Client: The target is FAD assembly factor SdhE from Burkholderiales: MTPPAAPSALPPQGGAPSGPAEPDPRRLLGSTDLSRLKWRCRRGLLENDLFIERFFQRHEASLTNRHADGMAVLMDLADNDLLDLLLCRREPEGELHRPEVIEVLGMLRARPPASAPAAP

The starting antibody Fv, numbered sequentially along each chain, is: VH: EVQLVESGGGLIQPGGSLRLSCAASGLTVSNYEMSWVRQAPGKGLEWVSVINTRGNTYYADSVKGRFTISRDNSKNTLYLQMNSLRAEDTAVYYCARGTKIENSWGQGTLVTVSS VL: DIQMTQSPSSLSASVGDRVTITCQASQDVDDLLNWYQQKPGKAPKLLIYDASKLQTGVPSRFSGSGSGTDFTFTISSLQPEDIATYYCQQQYGNIWTFGQGTRLEIK

The predicted pose of the binder on its target:
Amino acid sequence: MTPPAAPSALPPQGGAPSGPAEPDPRRLLGSTDLSRLKWRCRRGLLENDLFIERFFQRHEASLTNRHADGMAVLMDLADNDLLDLLLCRREPEGELHRPEVIEVLGMLRARPPASAPAAP
Amino acid sequence: EVQLVESGGGLIQPGGSLRLSCAASGLTVSNYEMSWVRQAPGKGLEWVSVINTRGNTYYADSVKGRFTISRDNSKNTLYLQMNSLRAEDTAVYYCARGTKIENSWGQGTLVTVSS
Amino acid sequence: DIQMTQSPSSLSASVGDRVTITCQASQDVDDLLNWYQQKPGKAPKLLIYDASKLQTGVPSRFSGSGSGTDFTFTISSLQPEDIATYYCQQQYGNIWTFGQGTRLEIK
């Protein structure tokens, strides 16, 4: 059986195979790599998972290897440490002070755009 | 300290129904992915069901259509409704917090399905 | 569903021995594989998550490695309290599958 897709994922088809020892950071994630990233980013704590779900809803079609690298660093954090970063209670310092981390953290923190009426 | 306490197990005849409860303290059940795992006597662990943080539910093929996972947030309790029970459902049933970094299990409740 | 096959199904070793247990997935699960210890009459305890990451409070003699379909769990120097059954579990996707278990005895 093929692996199940992430609950929010419909993987795009695209991207050339990587050839170099280190993948091109600007290359779009293929469908397999995108699915793997989504499962790696699953936390099992509601508030973190809501931020991560919105991130993928907005950005999945444009995610690159650089984005995956930044997300992997953030996803190694404990739930409360990650949440503090997401809620802007802390800023990335030390080993977290990396351009790819700062980029995806900004994308995670971004508010949803004003949407069609939120019918409660 | 997180504690998960299962209850509701017992002896039941084939075709019967039983509802298991998992009372939680030290965590809010609705904030976490929660699961049921069972273990038949002398056998290995078998995953049964999960309810994720968004409330979506998933089941092992062996129980799909017969078992329902749910939660009651006012009681901070996870449930497993088991219908159309069969002898092969005989097991100790554990509830567990399903997060990969923080993991907590109850002590289990025995369900015996026998004539 | 993804099938998980453990080897061996049982083993006996002496205190101080290096113990190795393997787990094979029927398809690629990346590194989303956990190792549990279950002592007789107790609930399972998570030792290793995401193939190689040691859970808080777990002694450093326990380790894991692998990705994709082939995974290894190691106890570097077996201790008497390590008598248990060990399970791998894949957590790729929404269906979580355990291996059949490996019963470890100390001779």
């Amino acid at each position: 059986m093929t692996p199940p897709a992430a609950p929010s994922a419909l993987p795009p088809q695209g991207g050339a195979p990587s050839g170099p020892a280190e993948p091109d950071p600007r290359r779009l994630l293929g469908s397999t790599d995108l699915s793997r990233l989504k499962w790696r980013c699953r936390r099992g704590l509601l508030e973190n998972d809501l931020f991560i779900e919105r991130f993928f809803q907005r950005h999945e079609a444009s995610l690159t290897n650089r984005h995956a690298d930044g997300m992997a660093v953030l996803m190694d954090l404990a739930d409360n440490d990650l949440l503090d970063l997401l809620l802007c209670r802390r800023e990335p310092e030390g080993e977290l002070h990396r351009p790819e981390v700062i980029e995806v953290l900004g994308m995670l923190r971004a508010r949803p755009p004003a949407s069609a009426p939120a019918a409660p | 300290e997180v504690q998960l306490v299962e209850s509701g197990g017992g002896l039941i005849q084939p075709g019967g129904s039983l509802r298991l409860s998992c009372a939680a303290s030290g965590l809010t059940v609705s904030n976490y992915e929660m699961s049921w795992v069972r273990q038949a006597p002398g056998k290995g662990l078998e995953w049964v069901s999960v309810i994720n943080t968004r409330g979506n539910t998933y089941y092992a093929d062996s129980v799909k259509g017969r078992f329902t996972i749910s939660r009651d947030n006012s009681k901070n309790t996870l449930y497993l409704q088991m219908n159309s029970l069969r002898a092969e459902d005989t097991a100790v049933y554990y509830c567990a917090r399903g997060t990969k970094i923080e993991n907590s299990w109850g002590q289990g409740t025995l369900v015996t399905v026998s004539s | 569903d993804i099938q998980m096959t453990q080897s061996p199904s049982s083993l006996s070793a002496s205190v101080g021995d290096r113990v190795t247990i393997t787990c094979q997935a029927s398809q690629d699960v990346d590194d989303l594989l956990n190792w549990y210890q279950q002592k007789p009459g107790k609930a399972p305890k998570l030792l290793i998550y995401d193939a190689s990451k040691l859970q808080t409070g777990v002694p450093s003699r326990f380790s894991g490695s692998g990705s994709g379909t082939d995974f290894t769990f190691t106890i570097s120097s077996l201790q008497p309290e390590d008598i248990a059954t060990y399970y791998c579990q894949q957590q790729y996707g929404n269906i979580w599958t355990f291996g059949q278990g490996t019963r470890l005895e100390i001779k």

Consultant: All structures and binding outcomes here are computed, not measured.

Client: The first round is light Q27L, at a glutamine with no steady target contact. Would this be a stronger or weaker candidate?

Consultant: Neither; predicted binding is equivalent, so the starting design remains the current lead. The leucine only grazes target Q13, probably burying too little surface to matter.

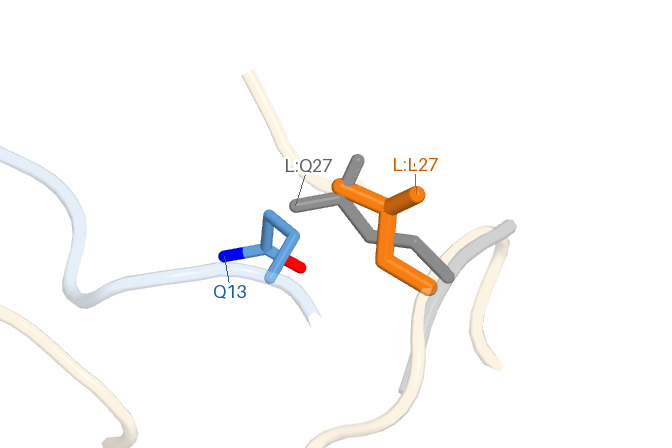
Light Q27L near target Q13, with the old binder laid onto the new pose, the old side chain gray, the new orange and the target blue. These views use one predicted model apiece and draw its polar contacts as dashes; the text counts only contacts that most of the models share.

Client: Light D28 and D31 form salt bridges with target R36 and R40, respectively, and light Y92 rests against target W39. Should I worry that light D28N+D31L+Y92R might wreck binding?

Consultant: Yes, binding is predicted to worsen greatly, and no reliable pose emerges. Removing two acids and adding a positive charge near target arginines may be responsible, though no replacement is isolated.

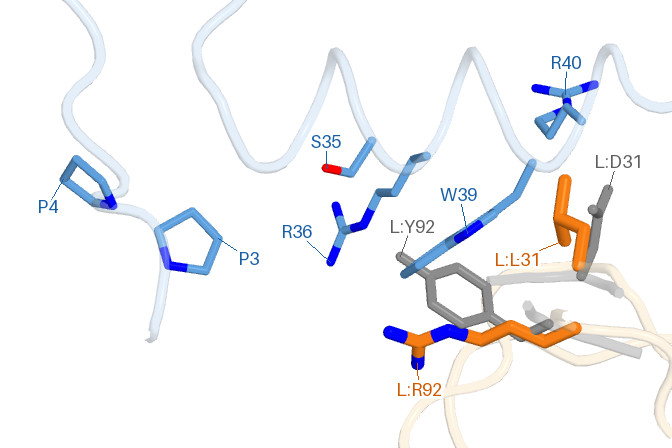
Light Y92R and D31L, with target residues including R36, W39 and R40.

Client: Light Y92S+G93P changes that same tyrosine and a glycine whose backbone hydrogen-bonds to target R42. Does association become less stable?

Consultant: No, modelled stability is about the same, and the current lead stays. The serine scarcely reaches target W39, while the proline gives up the hydrogen bond and lies against W39, perhaps compensating for the missing tyrosine ring.

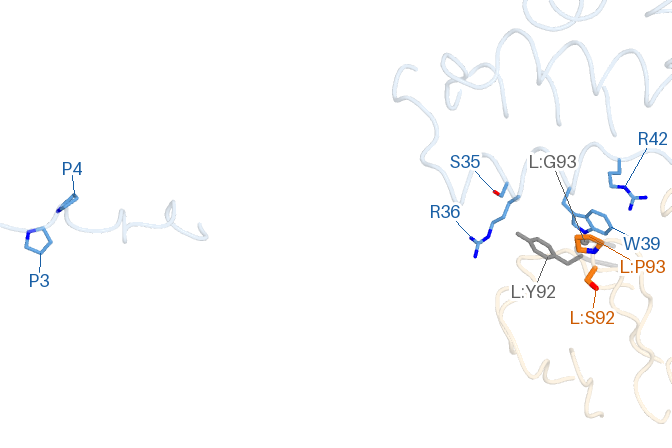
Light Y92S+G93P, with target residues including W39 and R42.

Client: Heavy E33 pairs with target R42 and hugs target G44, bonding backbone to backbone. Light Y92 and N94 touch target W39. What happens to affinity with heavy E33D + light Y92S+N94H?

Consultant: Predicted affinity falls sharply, leaving the pose uncertain. Aspartate may be too short to preserve the salt bridge. Light Y92S is tolerated beside proline, but neither light replacement can be cleared in this combination.

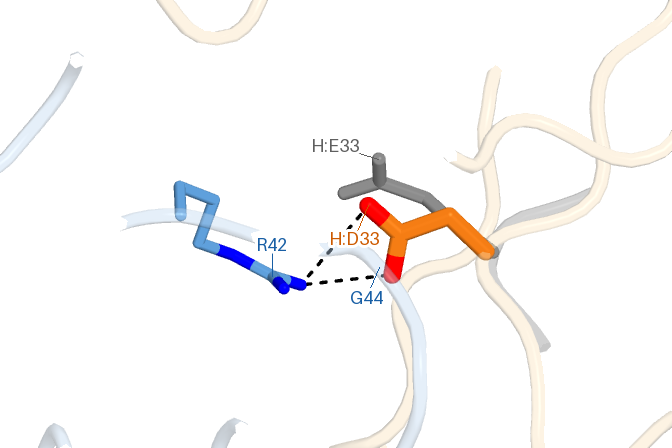
Heavy E33D with target R42 and G44.

Client: Light D28G removes the acid paired with target R36. Before I put it on the order sheet, does it hurt binding?

Consultant: Yes, predicted binding suffers, with no dependable pose. This single replacement suggests that the salt bridge matters, although glycine could also loosen the loop.

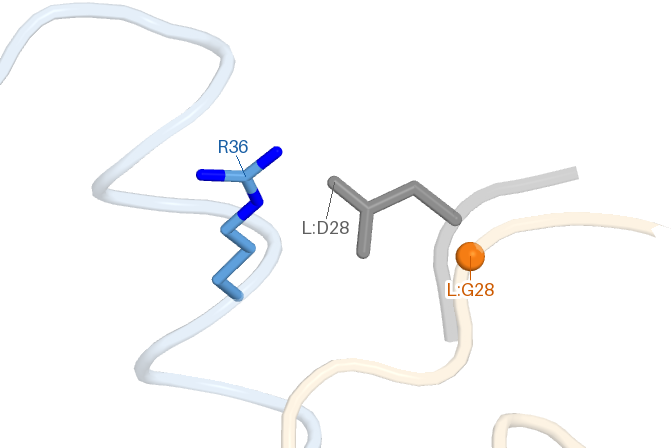
Light D28G with target R36.

Client: Light D31Q replaces an acid paired with target R40. Does it lose or gain affinity relative to the current lead?

Consultant: It gains predicted affinity and becomes the current lead. The glutamine just brushes target R40, and heavy K100 adds a backbone hydrogen bond with target R43. That bond also appears in the neutral first round, so it is a doubtful explanation. Perhaps light D30, already paired with target R40, makes a second acid unnecessary.

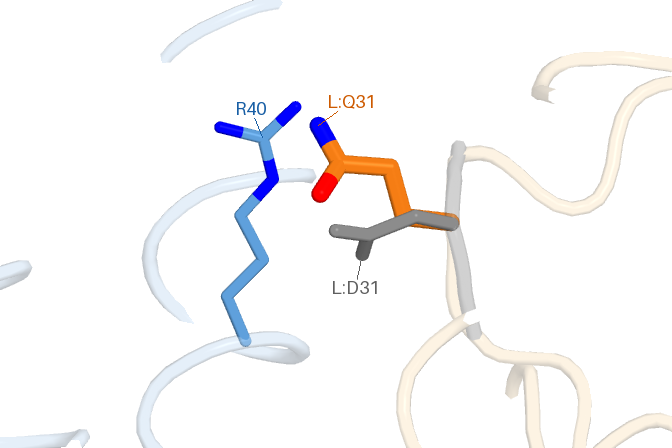
Light D31Q with target R40.

Client: Heavy Y32 leans on target L45, and heavy K100 hydrogen-bonds to the backbone of target R40 and R43. Would heavy Y32F+K100L be a stronger or weaker candidate?

Consultant: Much weaker, the prediction suggests, and its placement is unresolved. Leucine's side chain cannot donate a hydrogen bond as lysine's can, which may matter, but the loss of the tyrosine hydroxyl could contribute too.

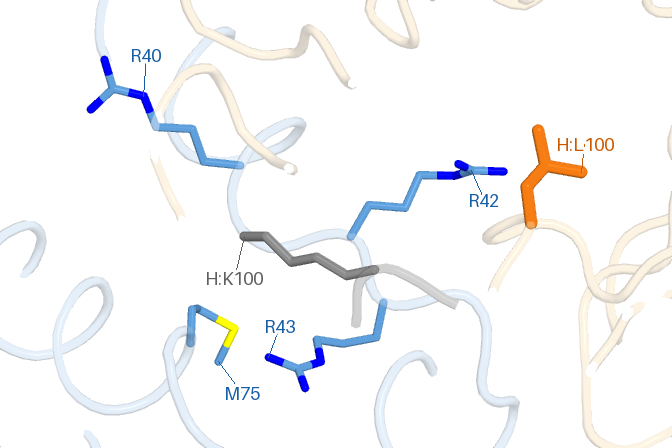
Heavy K100L laid onto the earlier pose, with target R40, R42, R43 and M75.

Client: Heavy T53 nestles against target G44, L45 and L46, and light L32 against target W39 and R40. I'm worried heavy T53Q + light L32V might wreck binding. Should I be?

Consultant: Yes, binding is predicted to be far worse, without a trustworthy pose. Glutamine may crowd the target loop, or the shorter valine may leave a gap beside the tryptophan.

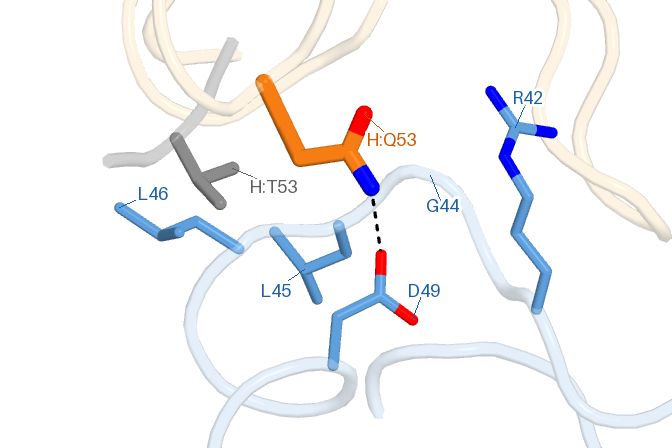
Heavy T53Q with target R42, G44, L45, L46 and D49.

Client: Light D30 touches target R36 and pairs with R40, while heavy Y32 and light Y92 meet target L45 and W39, respectively. Does heavy Y32M + light D30E+Y92L make association less stable?

Consultant: Yes, much less stable in the model, with no clear arrangement. Two aromatic rings disappear and the acid lengthens, so poorer fit is plausible even though the charge is unchanged.

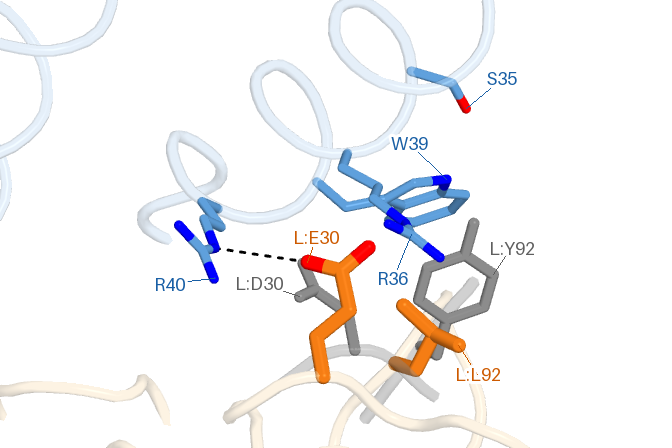
Light D30E+Y92L with target S35, R36, W39 and R40.

Client: Heavy E33 holds target R42 and G44, whereas heavy N52 and light Q31 only skim target R42 and R40, respectively. What happens to affinity with heavy E33W+N52S + light Q31D?

Consultant: Computed affinity falls steeply, and no pose is convincing. Bulky tryptophan cannot replace the salt bridge, and light Q31D undoes an earlier gain. Both rounds altering heavy E33 fare badly, suggesting it matters, though neither changes it alone.

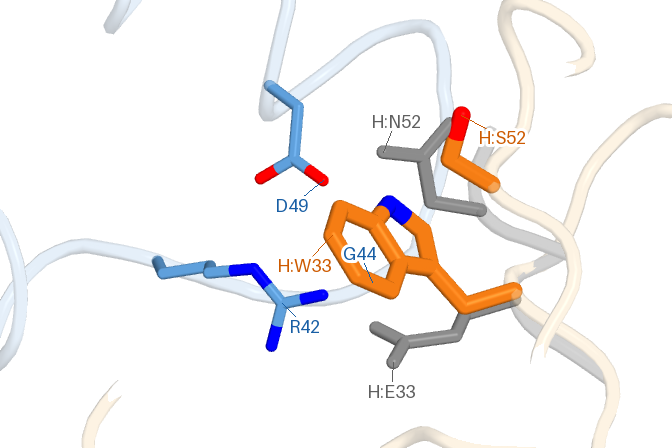
Heavy E33W+N52S laid onto the earlier pose, with target R42, G44 and D49.

Client: Heavy I101 sits loosely by target R43 and M75 through A78, and light Q31 by target R40. Before I order heavy I101K + light Q31F, does it hurt binding?

Consultant: No, it is predicted to help greatly, and both replacements enter the current lead. The lysine lies against target D76 and hydrogen-bonds to its backbone, while the phenylalanine covers target R40. The pose shifts, adding hydrogen bonds from light Y49 to target D76 and from heavy T99 to the target R43 backbone. Lysine plausibly suits this acidic patch, and aromatic rings often sit well against arginine, but the credit cannot be divided.

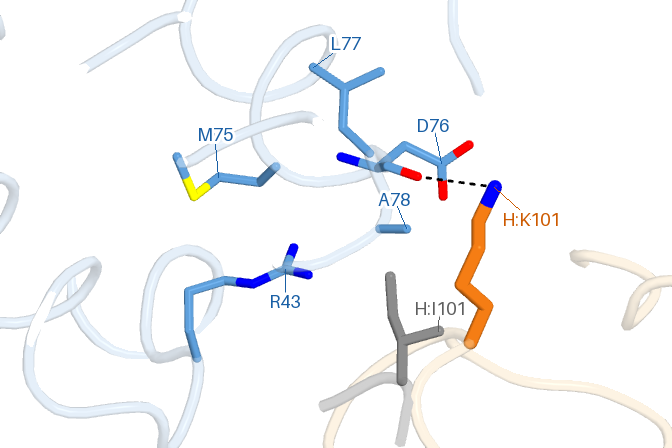
Heavy I101K with target R43 and M75 through A78.

Client: Heavy N31 shares a backbone hydrogen bond with target L46, heavy Y32 contacts target L45, and heavy T53 touches target G44 through L46. Does heavy N31Y+Y32L+T53D lose or gain affinity?

Consultant: It gains predicted affinity, and all three are carried forward. The new tyrosine keeps the backbone bond and rests on target L46, while the leucine maintains contact with target L45. The aspartate hydrogen-bonds to the backbone of both. Together these may outweigh its closeness to negatively charged target D49 and the lost bond between light G93 and target R42.

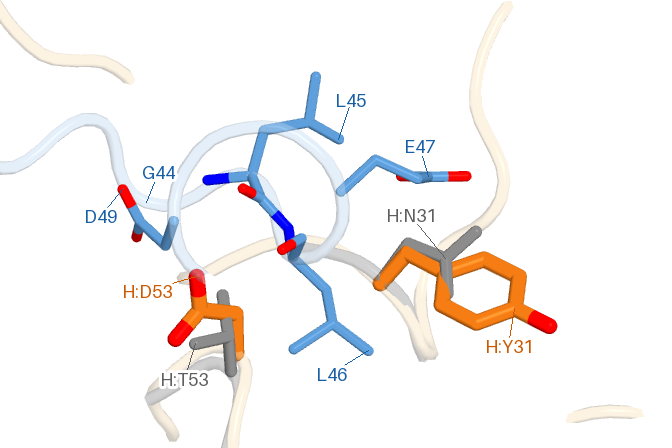
Heavy T53D and N31Y with target G44, L45, L46, E47 and D49.

Client: Heavy T99 touches target R43 and hydrogen-bonds to the backbone of target R42 and R43. Would heavy T99R be stronger or weaker?

Consultant: Neither; predicted binding is equivalent, so the current lead keeps threonine. The arginine lies along both target arginines but loses those bonds and brings positive charge near R42. A new salt bridge from heavy D53 to target R42 may offset the cost.

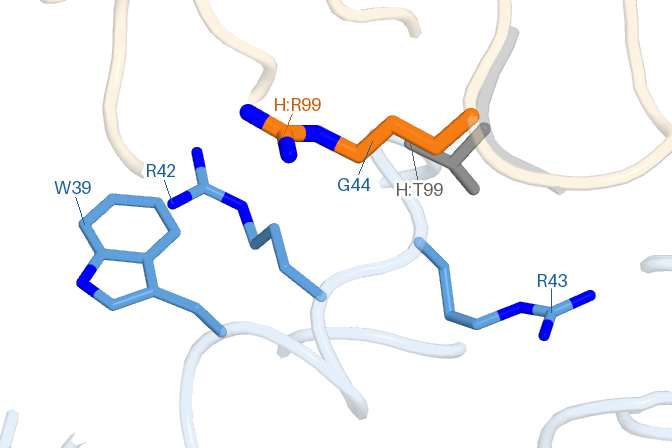
Heavy T99R with target W39, R42, R43 and G44.

Client: Heavy L32 contacts target L45, and light D30 touches target R36 while pairing with R40. Should I worry about heavy L32Y + light D30W?

Consultant: Yes, binding is predicted to worsen greatly. The tyrosine still meets target L45 and the tryptophan meets target R36, but the salt bridge disappears, and light K53 ends up near like-charged target R40. Since earlier leads carry heavy Y32, losing the acid is the likelier cause, though unproven.

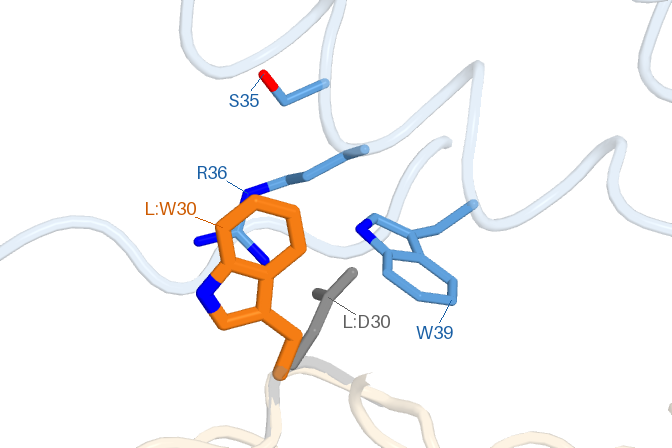
Light D30W with target S35, R36 and W39, the old binder laid onto the new pose.

Client: Heavy Y31 and K101 lie against target L46 and D76, respectively, each bonding to its partner's backbone. Does heavy Y31N+K101I make association less stable?

Consultant: Yes, modelled association becomes less stable, so the current lead stands. The asparagine keeps both interactions with target L46, but the isoleucine only grazes target D76 through A78. The pose shifts, bringing the light chain against target L10, P11 and Q13. This points toward the lost lysine, without isolating it.

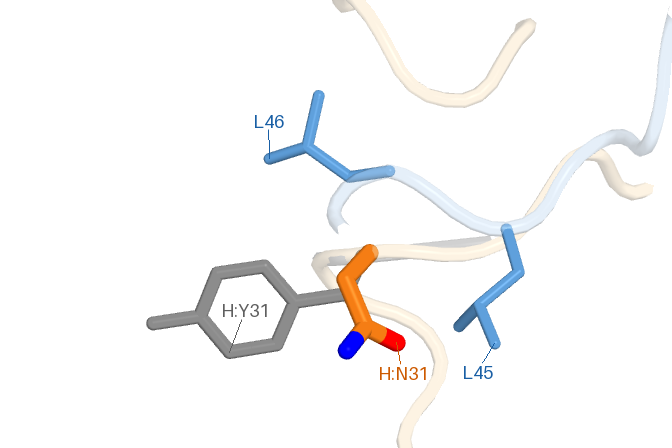
Heavy Y31N with target L45 and L46, the old binder laid onto the new pose.

Client: Which design is best overall?

Consultant: The one carrying heavy N31Y+Y32L+T53D+I101K + light D31F. It has a confidently modelled interface and is predicted to bind far better than the start: VH: EVQLVESGGGLIQPGGSLRLSCAASGLTVSYLEMSWVRQAPGKGLEWVSVINDRGNTYYADSVKGRFTISRDNSKNTLYLQMNSLRAEDTAVYYCARGTKKENSWGQGTLVTVSS VL: DIQMTQSPSSLSASVGDRVTITCQASQDVDFLLNWYQQKPGKAPKLLIYDASKLQTGVPSRFSGSGSGTDFTFTISSLQPEDIATYYCQQQYGNIWTFGQGTRLEIK

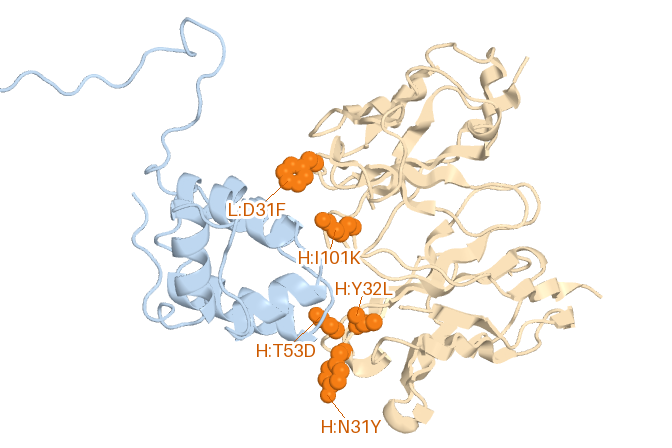
The final complex, target pale blue and binder pale orange, with side chains that differ from the start as orange spheres.

Client: What does this target want from a binder?

Consultant: Along the target helix bearing R36, W39 and R40, the predictions favor aspartates at light 28 and 30 for the arginines, with light L32 and Y92 against the tryptophan. Light 31 does better with glutamine than aspartate, and carries phenylalanine in the best combination.

At the target stretch from R42 to L46, they favor heavy E33 for its salt bridge, small hydrogen-bonding side chains such as heavy D53 and T99 for the exposed backbone, and heavy Y31 and L32 against the leucines. They also favor lysines at heavy 100 and 101, reaching the backbone of target R40 and D76, with light Y49 and K53 supporting the D76 contact.

They argue against removing the acids at light 28 and 30, resizing heavy E33, or making either heavy lysine hydrophobic. Of those warnings, only light D28G rests on a single replacement; the others are inferred from combinations.